Q: The target is a roadblock/LC7 domain-containing protein from Acidiferrobacter sp. Its site mixes greasy side chains with arginines, an aspartate and exposed backbone, so a nanobody has to cover nonpolar surface without stranding polar groups.

The target: MNARAIAPDVIAAFDEEIRKLHARVAGVIGCVLATTDGRRVSAVVDNEADPQRVSAMVGSIVALGETIGREVMIGRTQFVAVSAVDGMILLQRVPAKRDLLVVGTLARRHTNLGILLHETGIAAEAAARILDDWLGRDLQPA

The starting nanobody: DVQLQESGGGLVQAGGSLRLSCAASGSIEDFVVLGWWRQAPGKEREFVARIRDDGSIKLADSVKGRFTISIDSAENTLALQMNRLKPEDTAVYYCFAMDIWEYWGQGTQVTVSS

The two are predicted to dock like this:
């Protein structure tokens, strides 16, 4: 079977950034770091939602944004915001050298878009540095 | 999930050539690193060759001048052309790919007889 691995220190760094994001957002429901194809890298979800399903949906929303943007020639997705009656979701592209990751923050009402953009952006920048470091390593077989 | 399938291994006499191929269950151009490692009986797995998404290639010293790594975009495969094979090249050859995670194939046996 295929072996899939990522260095434990890299996973721990991603987890720490997601925990920090979660701690900074008032009314947070959850935070996820996912690949653009919807695979979970790190998540903290406070309700009964399945982190794997949330990550898959995050990936799908961003992918659809990329597809629509390509069709109408407006460039790459920067972020997607969903304003709902009782909350807000912000999905932000991780600004690494490779466009592989998305950070998502899900929060209840009383959180505004500006706060979510700021807090999610801090996490996205940190994730970008972690990802660029990881992908730049001279990897050895396990 | 990413799946890697090696092919092209076999038995060859010293001085001969083999071409290994590795197919991925997705676009091979989505990976940051593609490469080949090998493991001889009783030895640790060792690096053979890799190509990065920026096109940079690295080969182990023991295979420089004899092996060539390439990507065939039309076939969606990673290839390793192995020329002037020596008995020391006998090993199981593993395809390797990386995006965020590292992926390994099942391996293909290459045996070089004297």
């Amino acid at each position: 079977m295929n072996a899939r691995a990522i260095a434990p220190d890299v996973i721990a760094a991603f987890d720490e950034e997601i925990r920090k994001l979660h701690a900074r957002v008032a009314g947070v429901i959850g935070c996820v770091l996912a690949t653009t194809d919807g695979r979970r890298v790190s998540a903290v979800v406070d309700n009964e939602a399945d982190p794997q399903r949330v990550s898959a949906m995050v990936g799908s929303i961003v992918a659809l944004g990329e597809t629509i943007g390509r069709e109408v020639m407006i460039g790459r997705t920067q972020f997607v915001a969903v304003s709902a009656v009782d909350g807000m979701i912000l999905l932000q592209r991780v600004p690494a050298k490779r466009d592989l990751l998305v950070v998502g923050t899900l929060a209840r009402r009383h959180t505004n878009l500006g706060i979510l953009l700021h807090e999610t952006g801090i996490a996205a920048e940190a994730a970008a540095r972690i990802l660029d470091d990881w992908l730049g390593r001279d990897l050895q077989p396990a | 999930d990413v799946q890697l399938q090696e092919s092209g291994g076999g038995l060859v006499q010293a001085g001969g050539s083999l071409r290994l191929s590795c197919a991925a269950s997705g676009s091979i151009e989505d990976f940051v690193v593609l490469g080949w490692w090998r493991q001889a009986p009783g030895k640790e797995r060792e690096f053979v060759a890799r190509i990065r998404d920026d096109g940079s290639i690295k080969l182990a010293d023991s295979v420089k001048g004899r092996f060539t790594i390439s990507i065939d975009s039309a076939e969606n495969t990673l290839a390793l052309q192995m020329n002037r094979l020596k008995p020391e090249d006998t090993a199981v050859y593993y395809c390797f790919a990386m995006d965020i995670w590292e992926y390994w194939g099942q391996g293909t046996q290459v045996t070089v007889s004297s």

How are edits judged?

A: Each trial is compared with the baseline, the best design so far. All structures and binding outcomes here are computed predictions, not measurements. Numbering is sequential along each chain.

Q: The first edit is E102V in CDR3. The glutamate lies against target W134 and shares a backbone hydrogen bond with A5. Which binds more tightly, variant or baseline?

A: The variant, by a large predicted margin, so it becomes the baseline. Valine keeps both contacts and adds target L139, while binder R52 gains a salt bridge to target D138. A nonpolar side chain probably suits this greasy spot better than a charge.

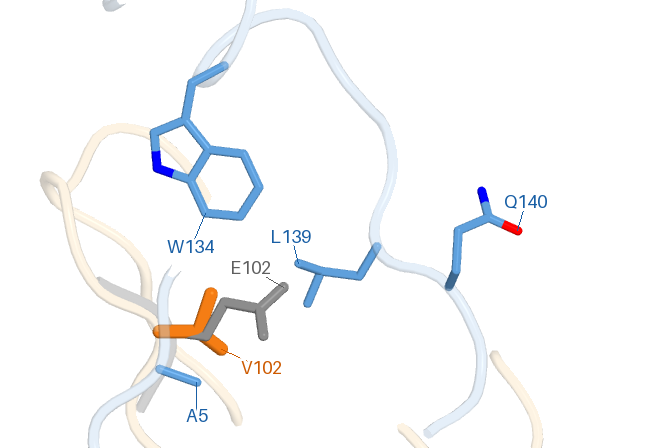
E102V beside target A5, W134 and L139, with the old side chain gray, the new one orange and target residues blue. Throughout, dashed lines are the polar contacts of just the one model drawn; the text goes by what most predictions agree on, which may be fewer bonds.

Q: Next come V33M, M98K and W101F. V33 in CDR1 has no steady contact. In CDR3, M98 touches target W134 and L135, while W101 spans target R4 to I6, T35 and R39 to V41. Is this variant worse?

A: No, it is predicted to be better, and all three edits carry forward. M33 reaches target D138 and L139, K98 hydrogen-bonds to the backbone of target W134 and R137, and F101 retains target R4, I6, T35 and R39. The added packing and hydrogen bonds may both help, but no edit is isolated.

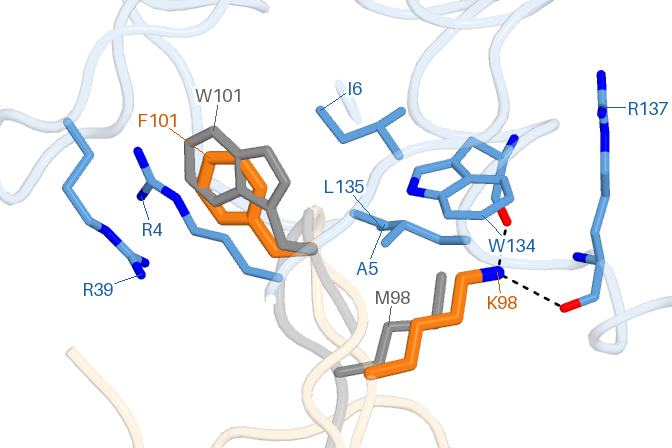
W101F and M98K with target R4, I6, R39, W134 and R137.

Q: What is the effect of V32T with F101Y? V32 in CDR1 rests on target R98 and L135, and F101 on target R4, I6, T35 and R39.

A: Unfavourable: predicted binding suffers. Both new residues keep those partners, but binder K98 trades its bond to the backbone of target R137 for L135, and binder M33 loses target L139. Each edit adds a hydroxyl, which may be costly to bury without a partner.

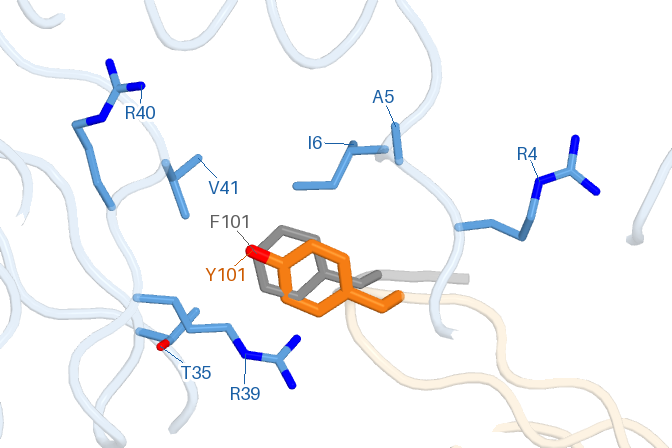
F101Y with target R4, I6, T35 and R39.

Q: Take D53Y, K98V and Y103W. D53 in CDR2 pairs with target R98, binder K98 bonds to the target backbone, and Y103 in CDR3 touches target R4 and hydrogen-bonds to R39. Do these edits undermine the baseline?

A: Yes, severely, in the prediction. Y53 lies on target R98 without a salt bridge, V98 only grazes target L135 and L139, and W103 shifts to target A3. Losing polar links at all three positions is a likely cause.

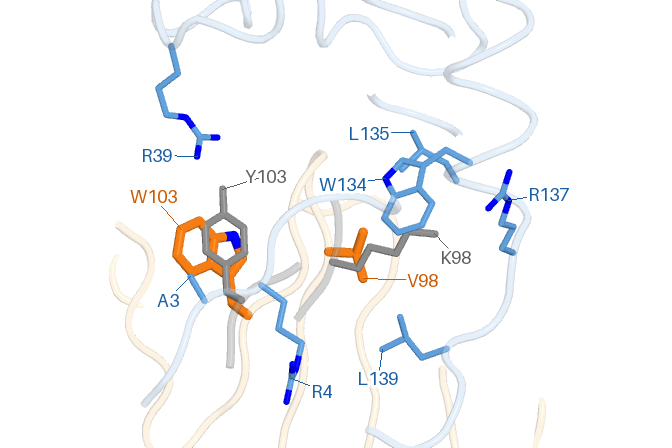
Y103W and K98V with target A3, R4, R39, W134 and R137.

Q: Now I28V with I100V. I28 in CDR1 makes no lasting contact. I100 in CDR3 sits among target I6, F14, V41, L101 and L131, with a backbone hydrogen bond to W134. Does variant or baseline bind more tightly?

A: The variant is predicted to, and it becomes the baseline. V28 still has no steady partner. V100 keeps the hydrogen bond and touches target T35, L100 and L101. The smaller residue may fit more comfortably, though the contacts don't clearly explain the gain and I28V could contribute.

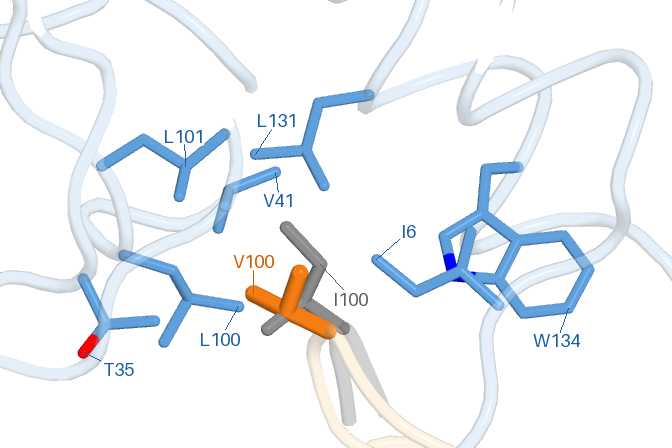
I100V with target I6, T35, L100, L101, L131 and W134.

Q: In CDR1, consider E29S, F31L and M33I. E29 and F31 just brush target R98, while M33 lies against target D138 and L139. Is this variant worse?

A: Yes, it is predicted to be worse. S29 and L31 remain marginal, and I33 only skims target L135, R137 and D138. Branched isoleucine may lack methionine's reach, although the other edits could matter.

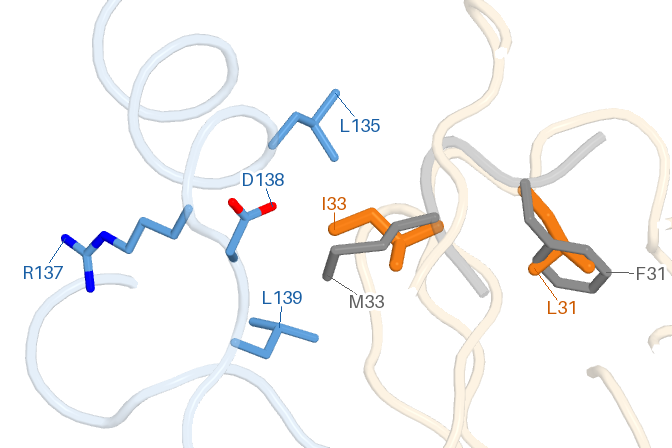
M33I and F31L with target L135, R137, D138 and L139.

Q: How would you characterise R52Y, D53G and F101G together? R52 in CDR2 bonds to the target backbone from L135 to R137 and pairs with D138. D53 pairs with target R98, and F101 covers target R4, I6 and R39.

A: Strongly unfavourable for predicted binding. The nanobody cannot be placed reliably, so there are no new contacts to read. Removing two charged anchors and an aromatic ring presumably leaves too little to hold it.

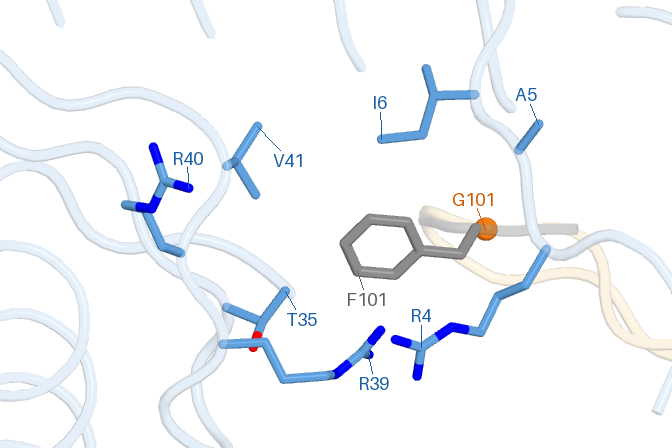
F101G with target R4, I6, T35 and R39.

Q: Do V100F and F101K undermine the baseline? V100 touches target T35, L100 and L101, and F101 touches target R4, I6 and R39.

A: Yes, modelled binding weakens. F100 reaches further, to target I6, F14, V41 and L131, while K101 touches target A5 and brings a positive charge near R39. Repulsion, crowding or both may be responsible.

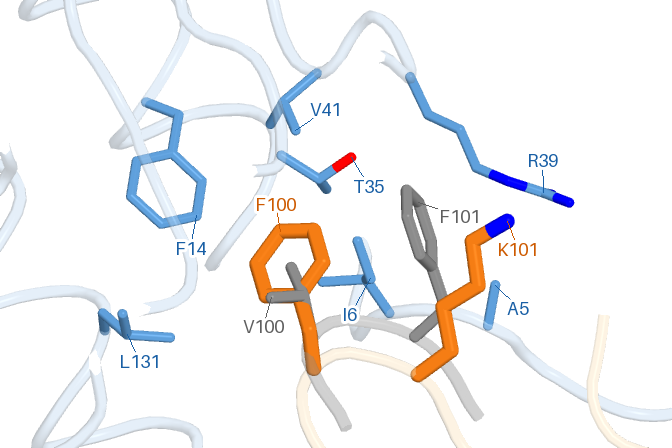
V100F and F101K with target A5, I6, F14, R39 and L131.

Q: Next are K98F, F101M and V102W. K98 bonds to the backbone of target W134 and R137, F101 covers target R4, I6 and R39, and V102 meets target A5, W134 and L139. Which design binds more tightly?

A: The baseline, by a wide predicted margin. No dependable binding geometry emerges for the variant. Phenylalanine cannot make lysine's side-chain hydrogen bonds, and tryptophan may be too large at binder position 102, but these explanations are tentative.

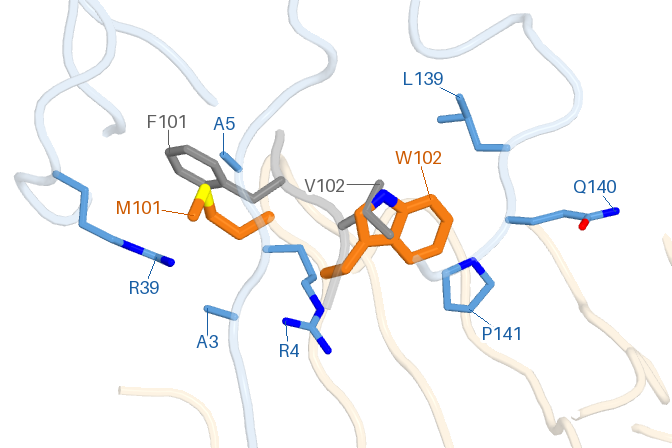
V102W and F101M with target R4, A5, R39 and L139.

Q: What about V100W alone, replacing the valine that rests on target T35, L100 and L101? Is that worse?

A: Yes, it is predicted to be far worse. Tryptophan adds target I6, F14, V41 and L131, but binder V102 loses its backbone bond to target A5, and binder R52 its bond to target L135. The bulky ring probably pushes its neighbours out of position, so touching more of the target need not help.

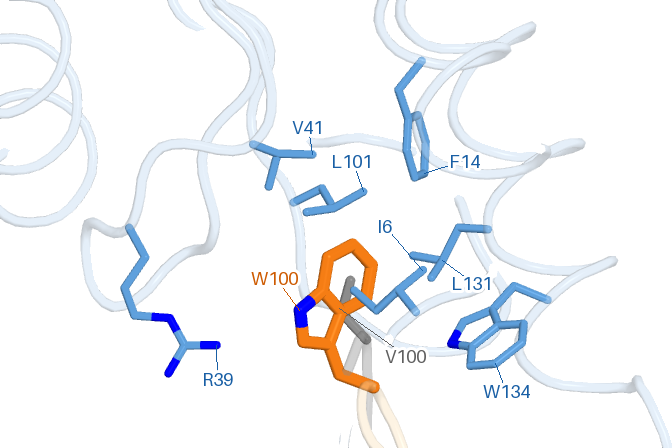
V100W with target I6, F14, V41, L101 and L131.

Q: What effect do D99S and V100G have? D99 in CDR3 forms a salt bridge with target R39, and V100 touches target T35, L100 and L101.

A: A very unfavourable one on computed binding. S99 makes only glancing contacts, and G100 keeps just the backbone bond to target W134. The lost charge pair and packing probably both count, and glycine may loosen the loop.

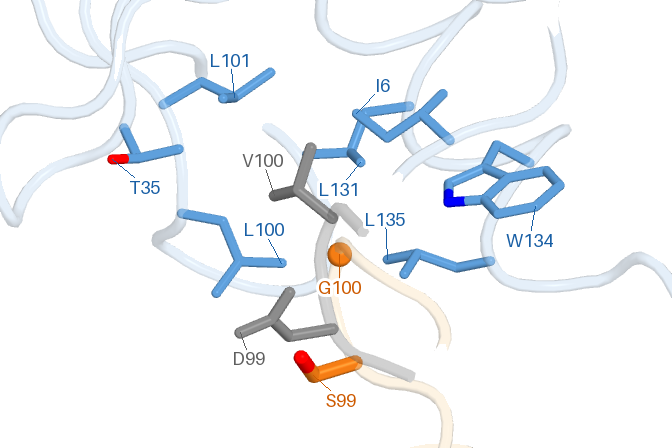
V100G and D99S with target T35, L100, L101 and W134.

Q: Consider D53K, F96G and F101D. D53 pairs with target R98, F96 in CDR3 lies on target L139, and F101 on target R4, I6 and R39. Do they undermine the baseline?

A: Yes, predicted binding falls sharply. D101 gains salt bridges to target R4 and R39, but K53 faces the like charge of target R98, G96 scarcely reaches target L139, and binder V102 loses its bond to target A5. The new charge pairs apparently cannot repay those costs.

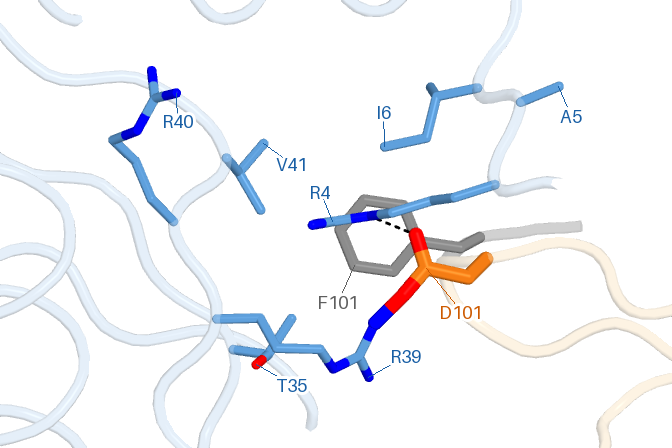
F101D with target R4, A5, I6 and R39.

Q: R50Y replaces a CDR2 arginine that forms a salt bridge with target D138. Which is the tighter binder, variant or baseline?

A: The baseline is expected to be. Tyrosine touches and hydrogen-bonds to target D138, while binder M33 loses target L139. A neutral hydrogen bond seems a poor substitute for charge pairing here.

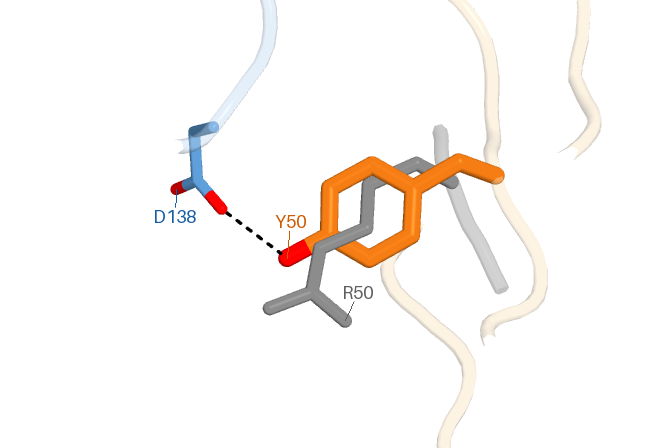
R50Y with target D138.

Q: With V32D and D53W, is the variant worse? V32 touches target R98 and L135, and D53 pairs with that same arginine.

A: Yes, modelled binding is worse. D32 takes over the salt bridge and still touches target L135, W53 lies against target R98, and binder M33 loses target D138 and L139. Moving the charge beside a leucine may cost more than it returns.

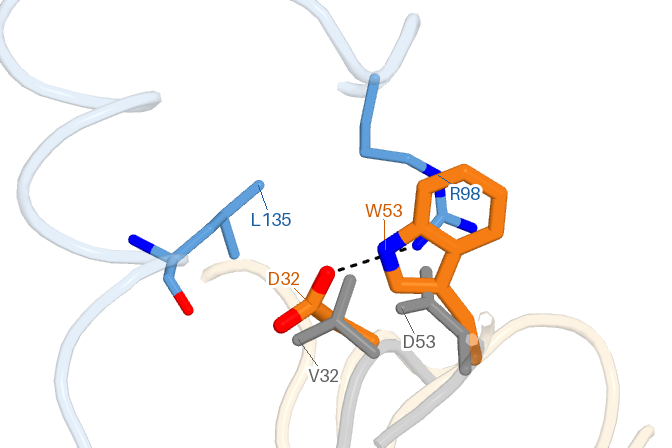
V32D and D53W with target R98 and L135.

Q: How do F31G and F101L affect binding? F31 makes slight contact with target R98, and F101 covers target R4, I6 and R39.

A: Unfavourably, by prediction. G31 remains peripheral. The new leucine keeps target I6 and R39, but both it and binder Y103 lose target R4. A flat ring may support that arginine better, though glycine could also unsettle CDR1.

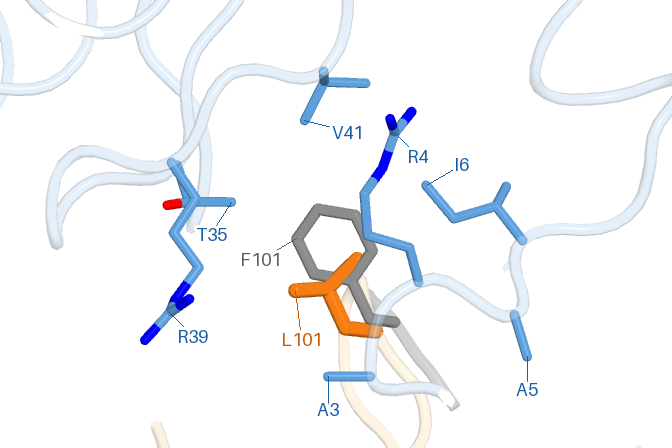
F101L with target R4, I6 and R39.

Q: Which design is best overall?

A: The one carrying I28V, V33M, M98K, I100V, W101F and E102V. It is predicted to bind far better than the start, with a confidently modelled interface.

Its sequence: DVQLQESGGGLVQAGGSLRLSCAASGSVEDFVMLGWWRQAPGKEREFVARIRDDGSIKLADSVKGRFTISIDSAENTLALQMNRLKPEDTAVYYCFAKDVFVYWGQGTQVTVSS

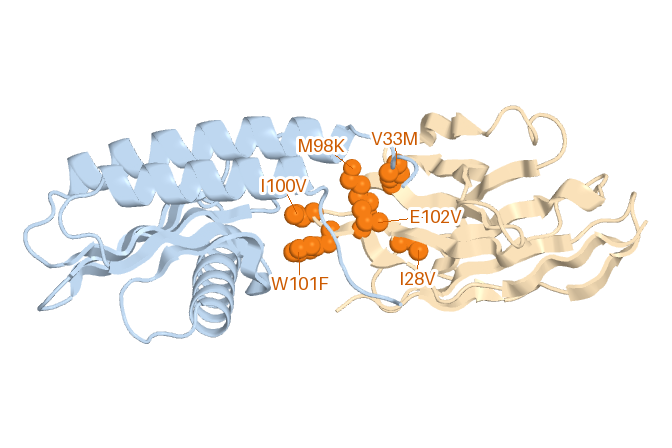
The final complex, with the target pale blue, the binder pale orange and side chains that differ from the start as orange spheres.

Q: What does this target want from a binder?

A: The predictions favour a closely fitted nonpolar stretch in CDR3. That means valine at binder position 100 against target T35, L100 and L101, phenylalanine at 101 across target R4, I6 and R39, and valine at 102 beside target W134 and L139, with its backbone bonded to A5. Binder M33 and F96 also cover target L139.

Around this, they favour complementary polar groups: binder D53 and D99 facing target R98 and R39, binder R50, R52 and K58 around target D138, and binder K98 and R52 bonding to exposed target backbone.

Single edits argue against glutamate at binder position 102, tryptophan at 100 and tyrosine at 50. Combined edits suggest, less certainly, avoiding glycine at packing positions, lysine beside the target's arginines, and nonpolar replacements for the residues that hold its backbone.